# Editing a minibinder against glutathione S-transferase

The target was a glutathione S-transferase from Alphaproteobacteria.

Target sequence: MIYTMARAADWRSAEASGQYDGSANDKADGFLHFSTAEQLPGSAAKHRRGETDLMLVAVEAARLGDALKWEPARGGQLFPHLYGSLPLALVDSASPLPLGPDGLHIFPPLDHSPTEES

Starting binder sequence: SEEERERLIREIREFIYGIYGQKNYLQRNRRRYRRLFEELTDAMYRGFGLNPDWENYESVRRYYEIIRDIYRLSERQRREVRRRERR

The two are predicted to dock like this:
């Protein structure tokens, strides 16, 4: 399982169109940023701190095919990047992601099962 | 009090975990429990989007009550699921 965080308004637009096109940063970079269960809390703390009205979106990495690339970010760790839009038919779940104290989000239990067979 | 505020925050986290647990179960069983799934996710959408003032006891207490009520909904749903599955 891999995860992305979407603004609720962008997710509502995706529900109407049938696909999620990513955040402004995703569009500027040319791919949708995803995280593993292990990467997600750190990514949220670094890039989403204090943000309300987020959706936590879960997708099985195997369903994304060759459009999903595992690429090094700054610091060398591999992150899942989706080149193209995310069809909602491939989404496993989307749930409101509540903000907690100190601008840190309260995550559900996450699926740490291997998502990339290197 | 600081101690009471911290206790409410811990309980909010526990309620949120329990709510997610029920949501995940209903989602895996959507064919059978579609209405329960929609009911719970609508409540989560309205409640989890709120942003209390975490340093203010009264704001945290109000948020606690909202989250507790969603948790109580999830508990009622668990009892309903148990009744249906006992057949």
């Amino acid at each position: 399982m891999i995860y992305t965080m979407a603004r609720a308004a962008d997710w509502r637009s995706a529900e109407a169109s049938g696909q999620y096109d990513g955040s402004a940063n995703d569009k500027a970079d040319g791919f949708l940023h995803f995280s593993t269960a292990e990467q997600l809390p750190g990514s949220a703390a670094k890039h989403r701190r204090g943000e309300t009205d987020l959706m936590l979106v879960a997708v099985e990495a195997a369903r994304l095919g060759d459009a999903l690339k595992w690429e090094p970010a700054r610091g060398g760790q591999l992150f899942p990047h989706l080149y193209g839009s995310l069809p909602l038919a491939l989404v496993d779940s989307a749930s409101p992601l509540p903000l907690g104290p100190d601008g840190l989000h309260i995550f559900p239990p996450l699926d740490h099962s291997p998502t990339e067979e290197s | 009090s600081e101690e009471e505020r911290e206790r409410l925050i811990r309980e909010i986290r526990e309620f949120i975990y329990g709510i997610y647990g029920q949501k995940n179960y209903l989602q895996r069983n959507r064919r059978r429990y579609r209405r329960l799934f929609e009911e719970l996710t609508d409540a989560m959408y309205r409640g989890f989007g709120l942003n209390p003032d975490w340093e203010n006891y009264e704001s945290v207490r109000r948020y606690y009550e909202i989250i507790r009520d969603i948790y109580r909904l999830s508990e009622r749903q668990r009892r309903e699921v148990r009744r249906r599955e006992r057949r």

Every structure and outcome here reflects a prediction of the interface, not a laboratory measurement.

## Design 1: tyrosine 45 to arginine

Changing the binder's tyrosine 45 to arginine gave a design that greatly underperformed the start in silico. Tyr45, in the first helix, had rested against target Met55 and Pro96. The variant could not be placed reliably, perhaps because a flexible, charged chain suited those nonpolar neighbours poorly.

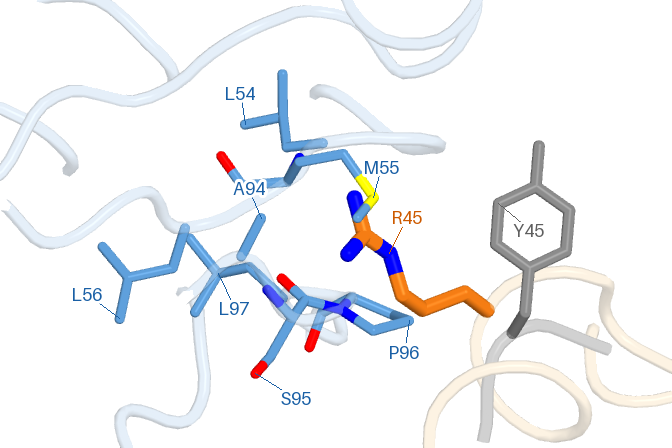
Tyrosine 45 to arginine, overlaid on the earlier pose near target Met55 and Pro96, with the old side chain gray, the new orange and target residues blue. Dashes in these pictures mark polar contacts in a single prediction; the description keeps to bonds found in a majority of the models.

## Design 2: arginine 13 to tyrosine

With arginine 13 to tyrosine, the design underperformed by a wide margin. Arg13, early in the first helix, had leaned on target Ile106, presumably through its hydrocarbon stem. No dependable complex emerged to show what the ring did instead.

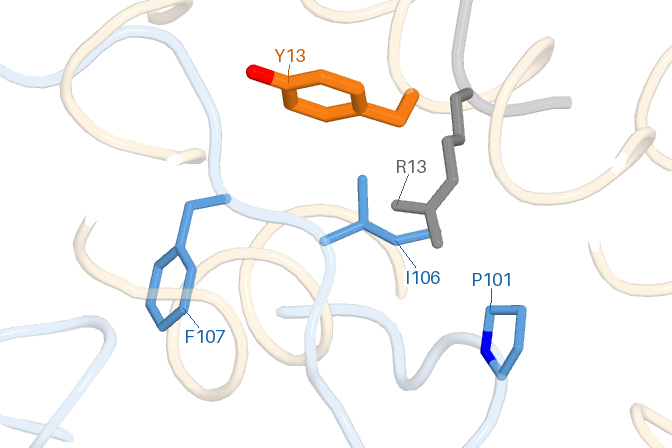
Arginine 13 to tyrosine, overlaid near target Pro101 and Ile106.

## Design 3: arginine 30 to histidine, phenylalanine 48 to tryptophan

Pairing arginine 30 to histidine with phenylalanine 48 to tryptophan underperformed heavily, leaving the binding mode uncertain. In the first helix, Arg30 had made no consistent target contact, whereas Phe48 had covered target Pro96 and Pro98. Crowding by the larger ring was plausible, but the edits were not separated.

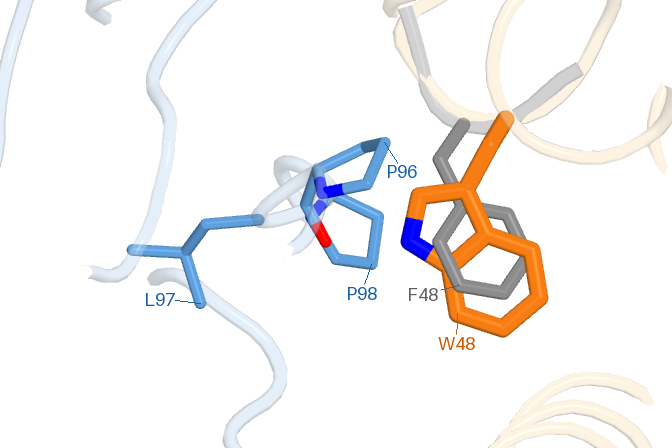
Phenylalanine 48 to tryptophan, overlaid near target Pro96 and Pro98.

## Design 4: isoleucine 16 to leucine

The edit of isoleucine 16 to leucine underperformed sharply in silico. Ile16 had reached from the first helix to target Pro98 and Ile106, and the variant found no convincing placement. Leucine is equally large but branches farther out, suggesting that shape mattered here.

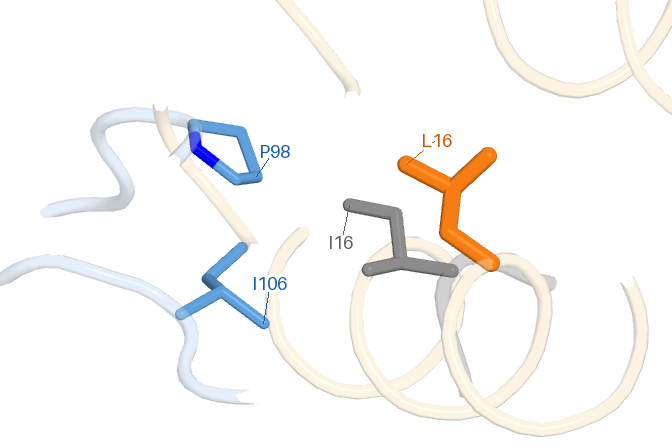
Isoleucine 16 to leucine, overlaid near target Pro98 and Ile106.

## Design 5: isoleucine 16 to valine, glutamine 27 to glycine

Together, isoleucine 16 to valine and glutamine 27 to glycine greatly underperformed, yielding no trustworthy complex. Gln27 had touched target Ser93 and hydrogen-bonded to the backbone of target Asp92. Glycine removes that side chain and tends to loosen helices, while valine offers one carbon less for packing. Either could have hurt.

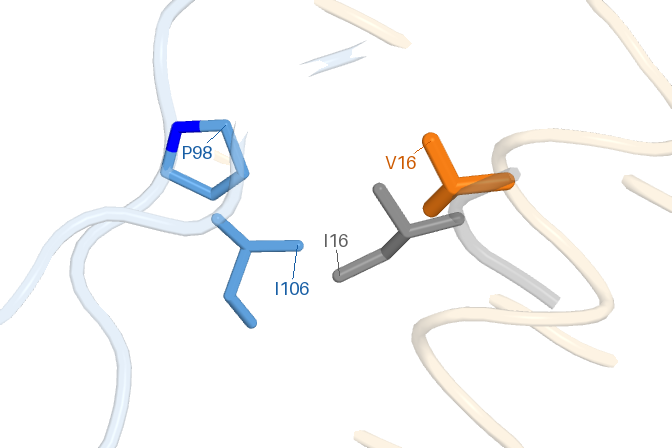
Isoleucine 16 to valine, overlaid near target Pro98 and Ile106.

## Design 6: lysine 23 to histidine

With lysine 23 to histidine, the binder greatly outperformed the start in silico and became the working design. Midway along the first helix, Lys23 had hydrogen-bonded to target Ser95; His23 lay against it instead.

Binder Gln27 moved its hydrogen bond along the target backbone from Asp92 to Ala94, binder Tyr20 gained one to the backbone of target Ile106, and binder Tyr45 reached target Ala8. The compact ring may have let the whole helix settle differently.

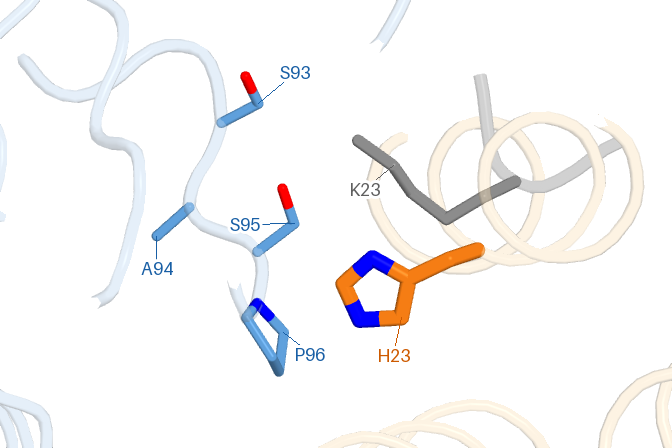
Lysine 23 to histidine beside target Ala94 and Ser95.

## Design 7: arginine 13 to tyrosine

Tried on the new working design, arginine 13 to tyrosine underperformed by a large margin. Tyr13 kept the contact with target Ile106 and added Pro101, while binder Asn51 lost touch with target Leu99. The local gain may have come at the expense of the binder's loop.

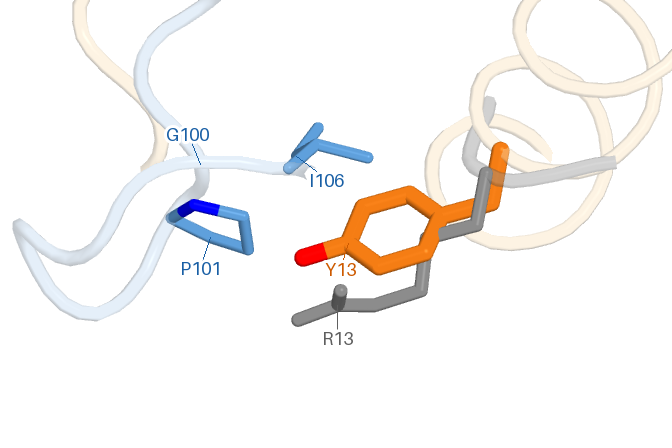
Arginine 13 to tyrosine beside target Pro101 and Ile106.

## Design 8: tyrosine 20 to arginine, phenylalanine 48 to aspartate

Combining tyrosine 20 to arginine with phenylalanine 48 to aspartate underperformed severely, with no reliable placement. Tyr20 had met target Phe107 and Pro108 and hydrogen-bonded to the target backbone at Pro96 and Ile106. Both edits swapped rings facing nonpolar surface for charges, which were probably costly to bury.

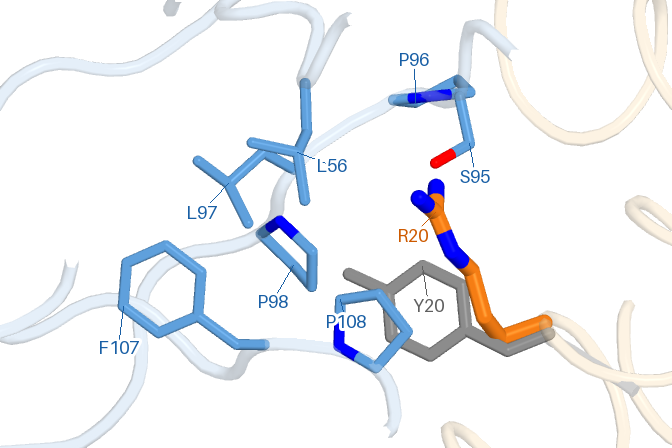
Tyrosine 20 to arginine, overlaid near target Pro96, Phe107 and Pro108.

## Design 9: tyrosine 45 to arginine

In the His23 background, tyrosine 45 to arginine greatly underperformed. Tyr45 had by then lain against Ala8 and Arg12 in a target helix, hydrogen-bonding to the latter. Repulsion between arginines might have contributed, though no credible complex was available to check this.

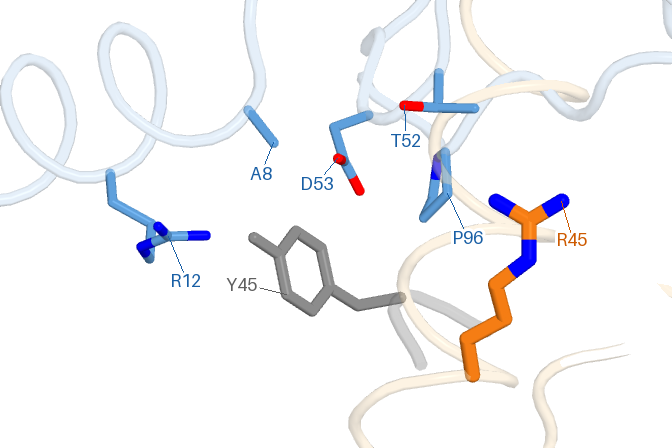
Tyrosine 45 to arginine, overlaid near target Ala8 and Arg12.

## Design 10: arginine 13 to proline

The design carrying arginine 13 to proline underperformed badly in silico, and its position on the target was unresolved. Proline lacks the amide hydrogen a helix needs, so it probably disturbed the backbone besides removing arginine's reach toward target Ile106.

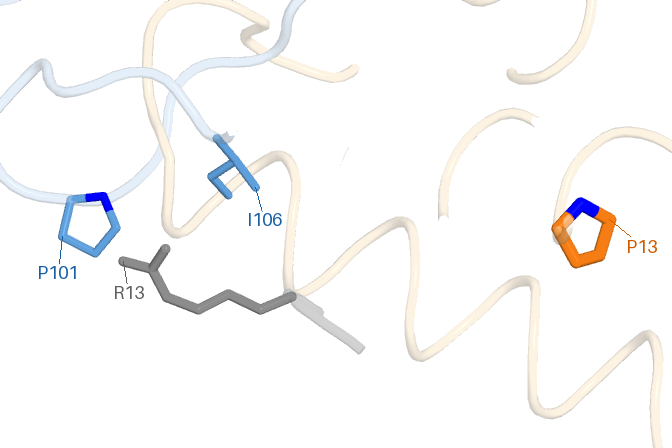
Arginine 13 to proline, overlaid near target Pro101 and Ile106.

## Design 11: tyrosine 17 to methionine, tyrosine 20 to glutamate

Changing tyrosine 17 to methionine and tyrosine 20 to glutamate made the design underperform steeply. The two rings, a helical turn apart, had covered target Ile106, Phe107 and Pro108. Losing that cover or introducing a charge could explain why the predicted arrangement became unreliable.

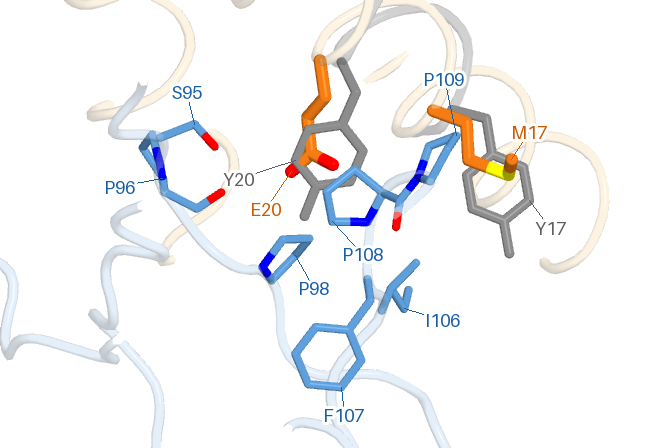
Tyrosine 17 to methionine and tyrosine 20 to glutamate near target Ile106 and Pro108.

## Design 12: phenylalanine 48 to isoleucine, tyrosine 63 to isoleucine

Phenylalanine 48 to isoleucine, made alongside tyrosine 63 to isoleucine, underperformed heavily and gave no well-defined complex. Tyr63, in the second helix, had only grazed target Pro98 and Leu99. Removing the Phe48 ring from the target prolines seemed the likelier cause, though it was not tested alone.

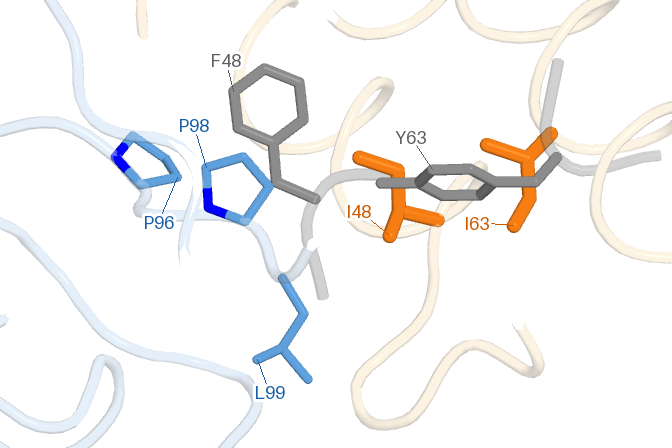
Phenylalanine 48 to isoleucine and tyrosine 63 to isoleucine, overlaid near target Pro96, Pro98 and Leu99.

## Design 13: glycine 49 to serine

Glycine 49 to serine outperformed the working design in silico and was carried forward. Near the end of the first helix, old and new residues alike only brushed target Thr52 and Asp53, so contacts did not explain the gain. Serine may have steadied the backbone.

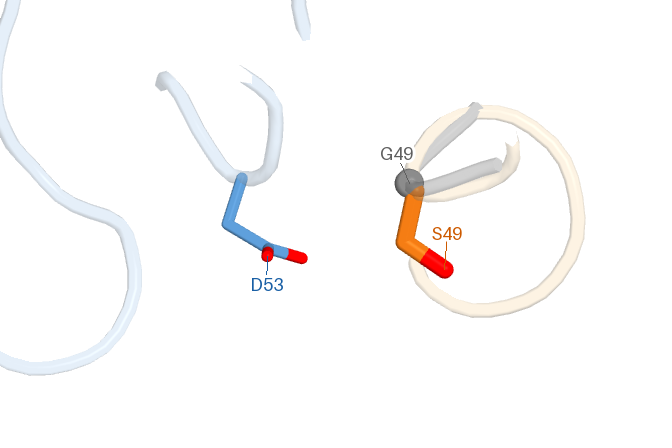
Glycine 49 to serine beside target Asp53.

## Design 14: methionine 44 to phenylalanine

With methionine 44 to phenylalanine, the design underperformed. Met44 had touched target Pro96, and the ring added Pro98. Binder Phe48 gained target Asp53 and Leu54, and binder Tyr20 a hydrogen bond to the Pro96 backbone, but binder Arg13 lost target Ile106. Extra bulk may have favored one end of the helix over the other.

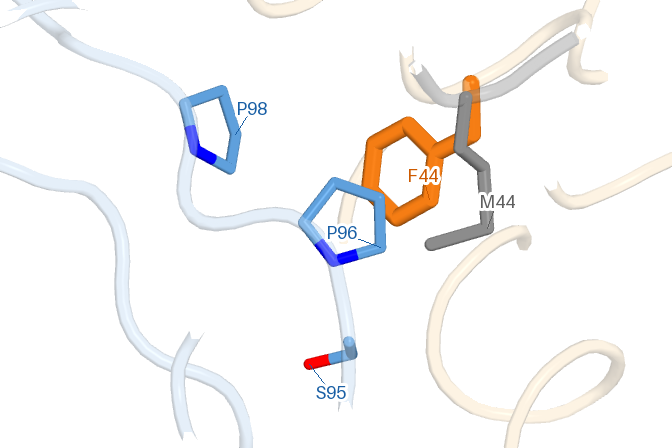
Methionine 44 to phenylalanine beside target Pro96 and Pro98.

## Design 15: tyrosine 20 to tryptophan, phenylalanine 48 to isoleucine

Tyrosine 20 to tryptophan plus phenylalanine 48 to isoleucine underperformed by a wide margin. The original rings had met target Phe107 and Pro108, and Pro96 and Pro98, respectively. Both replacements were hydrophobic, yet the binder could not be seated with confidence, suggesting that hydrophobicity alone was insufficient.

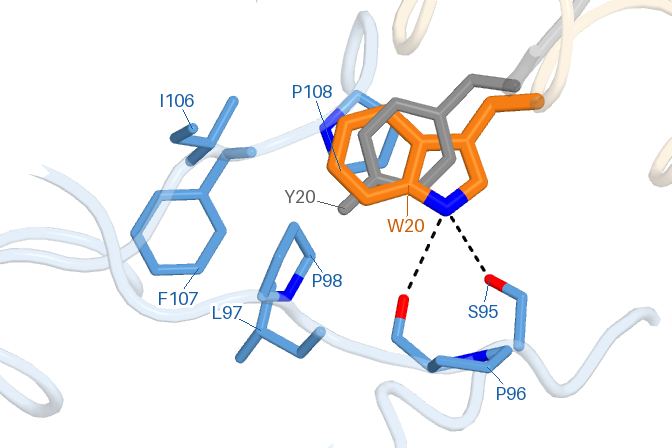
Tyrosine 20 to tryptophan near target Pro98, Phe107 and Pro108.

## Design 16: tyrosine 17 to phenylalanine, tyrosine 20 to asparagine

The pair of tyrosine 17 to phenylalanine and tyrosine 20 to asparagine greatly underperformed. Phe17 touched target Pro109 rather than Ile106. Asn20 retained target Pro108 but lost Phe107 and the hydrogen bond to the Ile106 backbone; it was probably too small and polar for this patch.

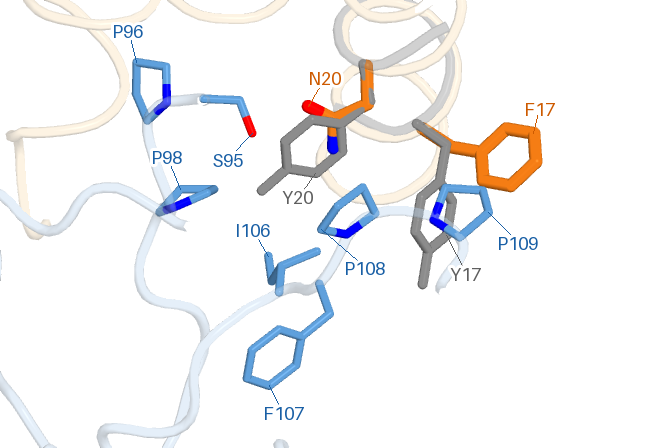
Tyrosine 17 to phenylalanine and tyrosine 20 to asparagine near target Ile106, Pro108 and Pro109.

## Design 17: phenylalanine 48 to tryptophan

On its own, phenylalanine 48 to tryptophan underperformed in silico. Trp48 covered target Pro96 and Pro98 just as Phe48 had. The larger ring found no new partner and may have fitted less comfortably.

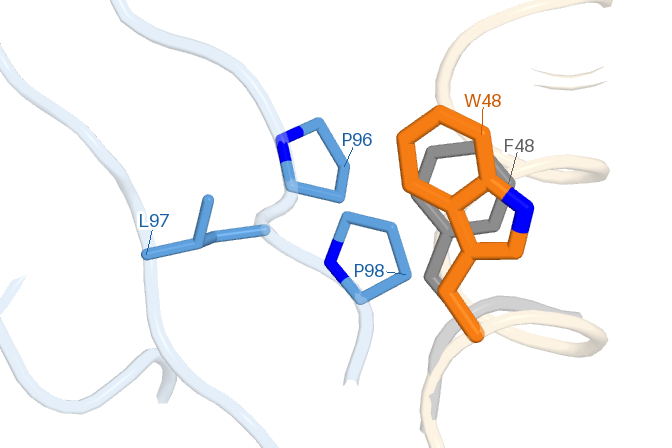
Phenylalanine 48 to tryptophan beside target Pro96 and Pro98.

## Design 18: tyrosine 63 to arginine

The design with tyrosine 63 to arginine underperformed. Either side chain merely skimmed target Pro98 and Leu99, and binder Tyr20 gained a hydrogen bond to the backbone of target Pro96. These contacts left the decline unexplained.

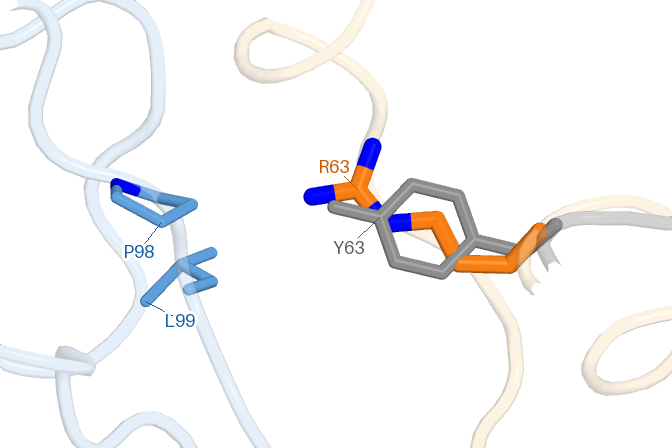
Tyrosine 63 to arginine near target Pro98 and Leu99.

## Design 19: tyrosine 17 to phenylalanine, tyrosine 20 to phenylalanine

Together, tyrosine 17 to phenylalanine and tyrosine 20 to phenylalanine outperformed the working design in silico, and both were kept. Phe17 stayed on target Ile106. Phe20 gave up the hydrogen bond to that residue's backbone but nestled against target Pro98 and Ile106 as well as Phe107 and Pro108.

Binder Thr41 also reached target Pro96, and binder Phe48 added target Leu97. Broader nonpolar packing plausibly outweighed the lost bond, although neither edit could be credited alone.

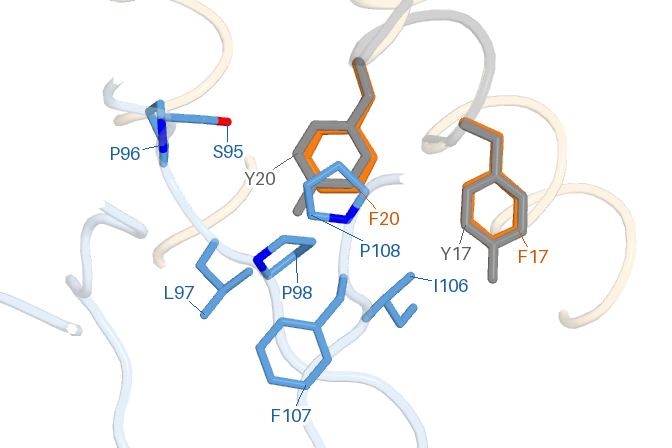
Tyrosine 17 to phenylalanine and tyrosine 20 to phenylalanine near target Pro98, Ile106, Phe107 and Pro108.

## The final design and what the target wants

The best design overall combined lysine 23 to histidine, glycine 49 to serine, tyrosine 17 to phenylalanine and tyrosine 20 to phenylalanine. It greatly outperformed the start in silico, with a confidently predicted interface.

Final binder sequence: SEEERERLIREIREFIFGIFGQHNYLQRNRRRYRRLFEELTDAMYRGFSLNPDWENYESVRRYYEIIRDIYRLSERQRREVRRRERR

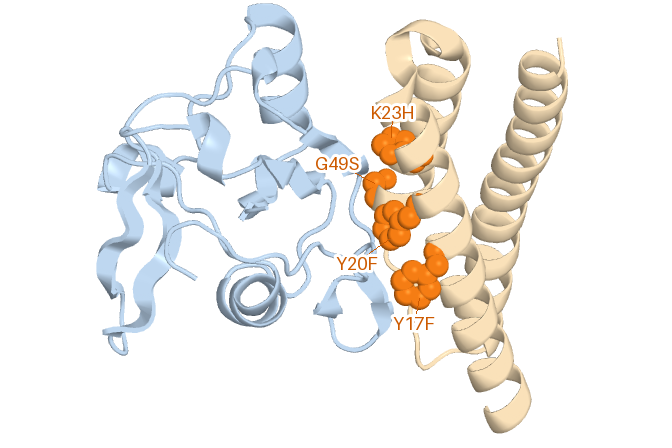
The final complex, with the target pale blue, the binder pale orange and side chains that differ from the start as orange spheres.

The predictions favored a long helix laying well-fitted nonpolar side chains across target Pro96, Pro98 and Ile106 through Pro108. On the binder, that meant isoleucine at 16, phenylalanine at 17, 20 and 48, and flexible methionine at 44.

Around this core, they favored binder Arg13 against target Ile106, compact His23 against target Ser95, Tyr45 against target Ala8 and Arg12, and serine over glycine at binder position 49. Binder Gln27 and Trp54 hydrogen-bonded to the target backbone, and binder Arg28 formed a salt bridge with target Asp92, though none of these three was edited alone.

The predictions disfavored designs with charges at binder positions 20, 45, 48 or 63, asparagine at 20, tyrosine or proline at 13, or a reshaped or enlarged side chain at 16, 44 or 48. Added contacts alone did not ensure a better design.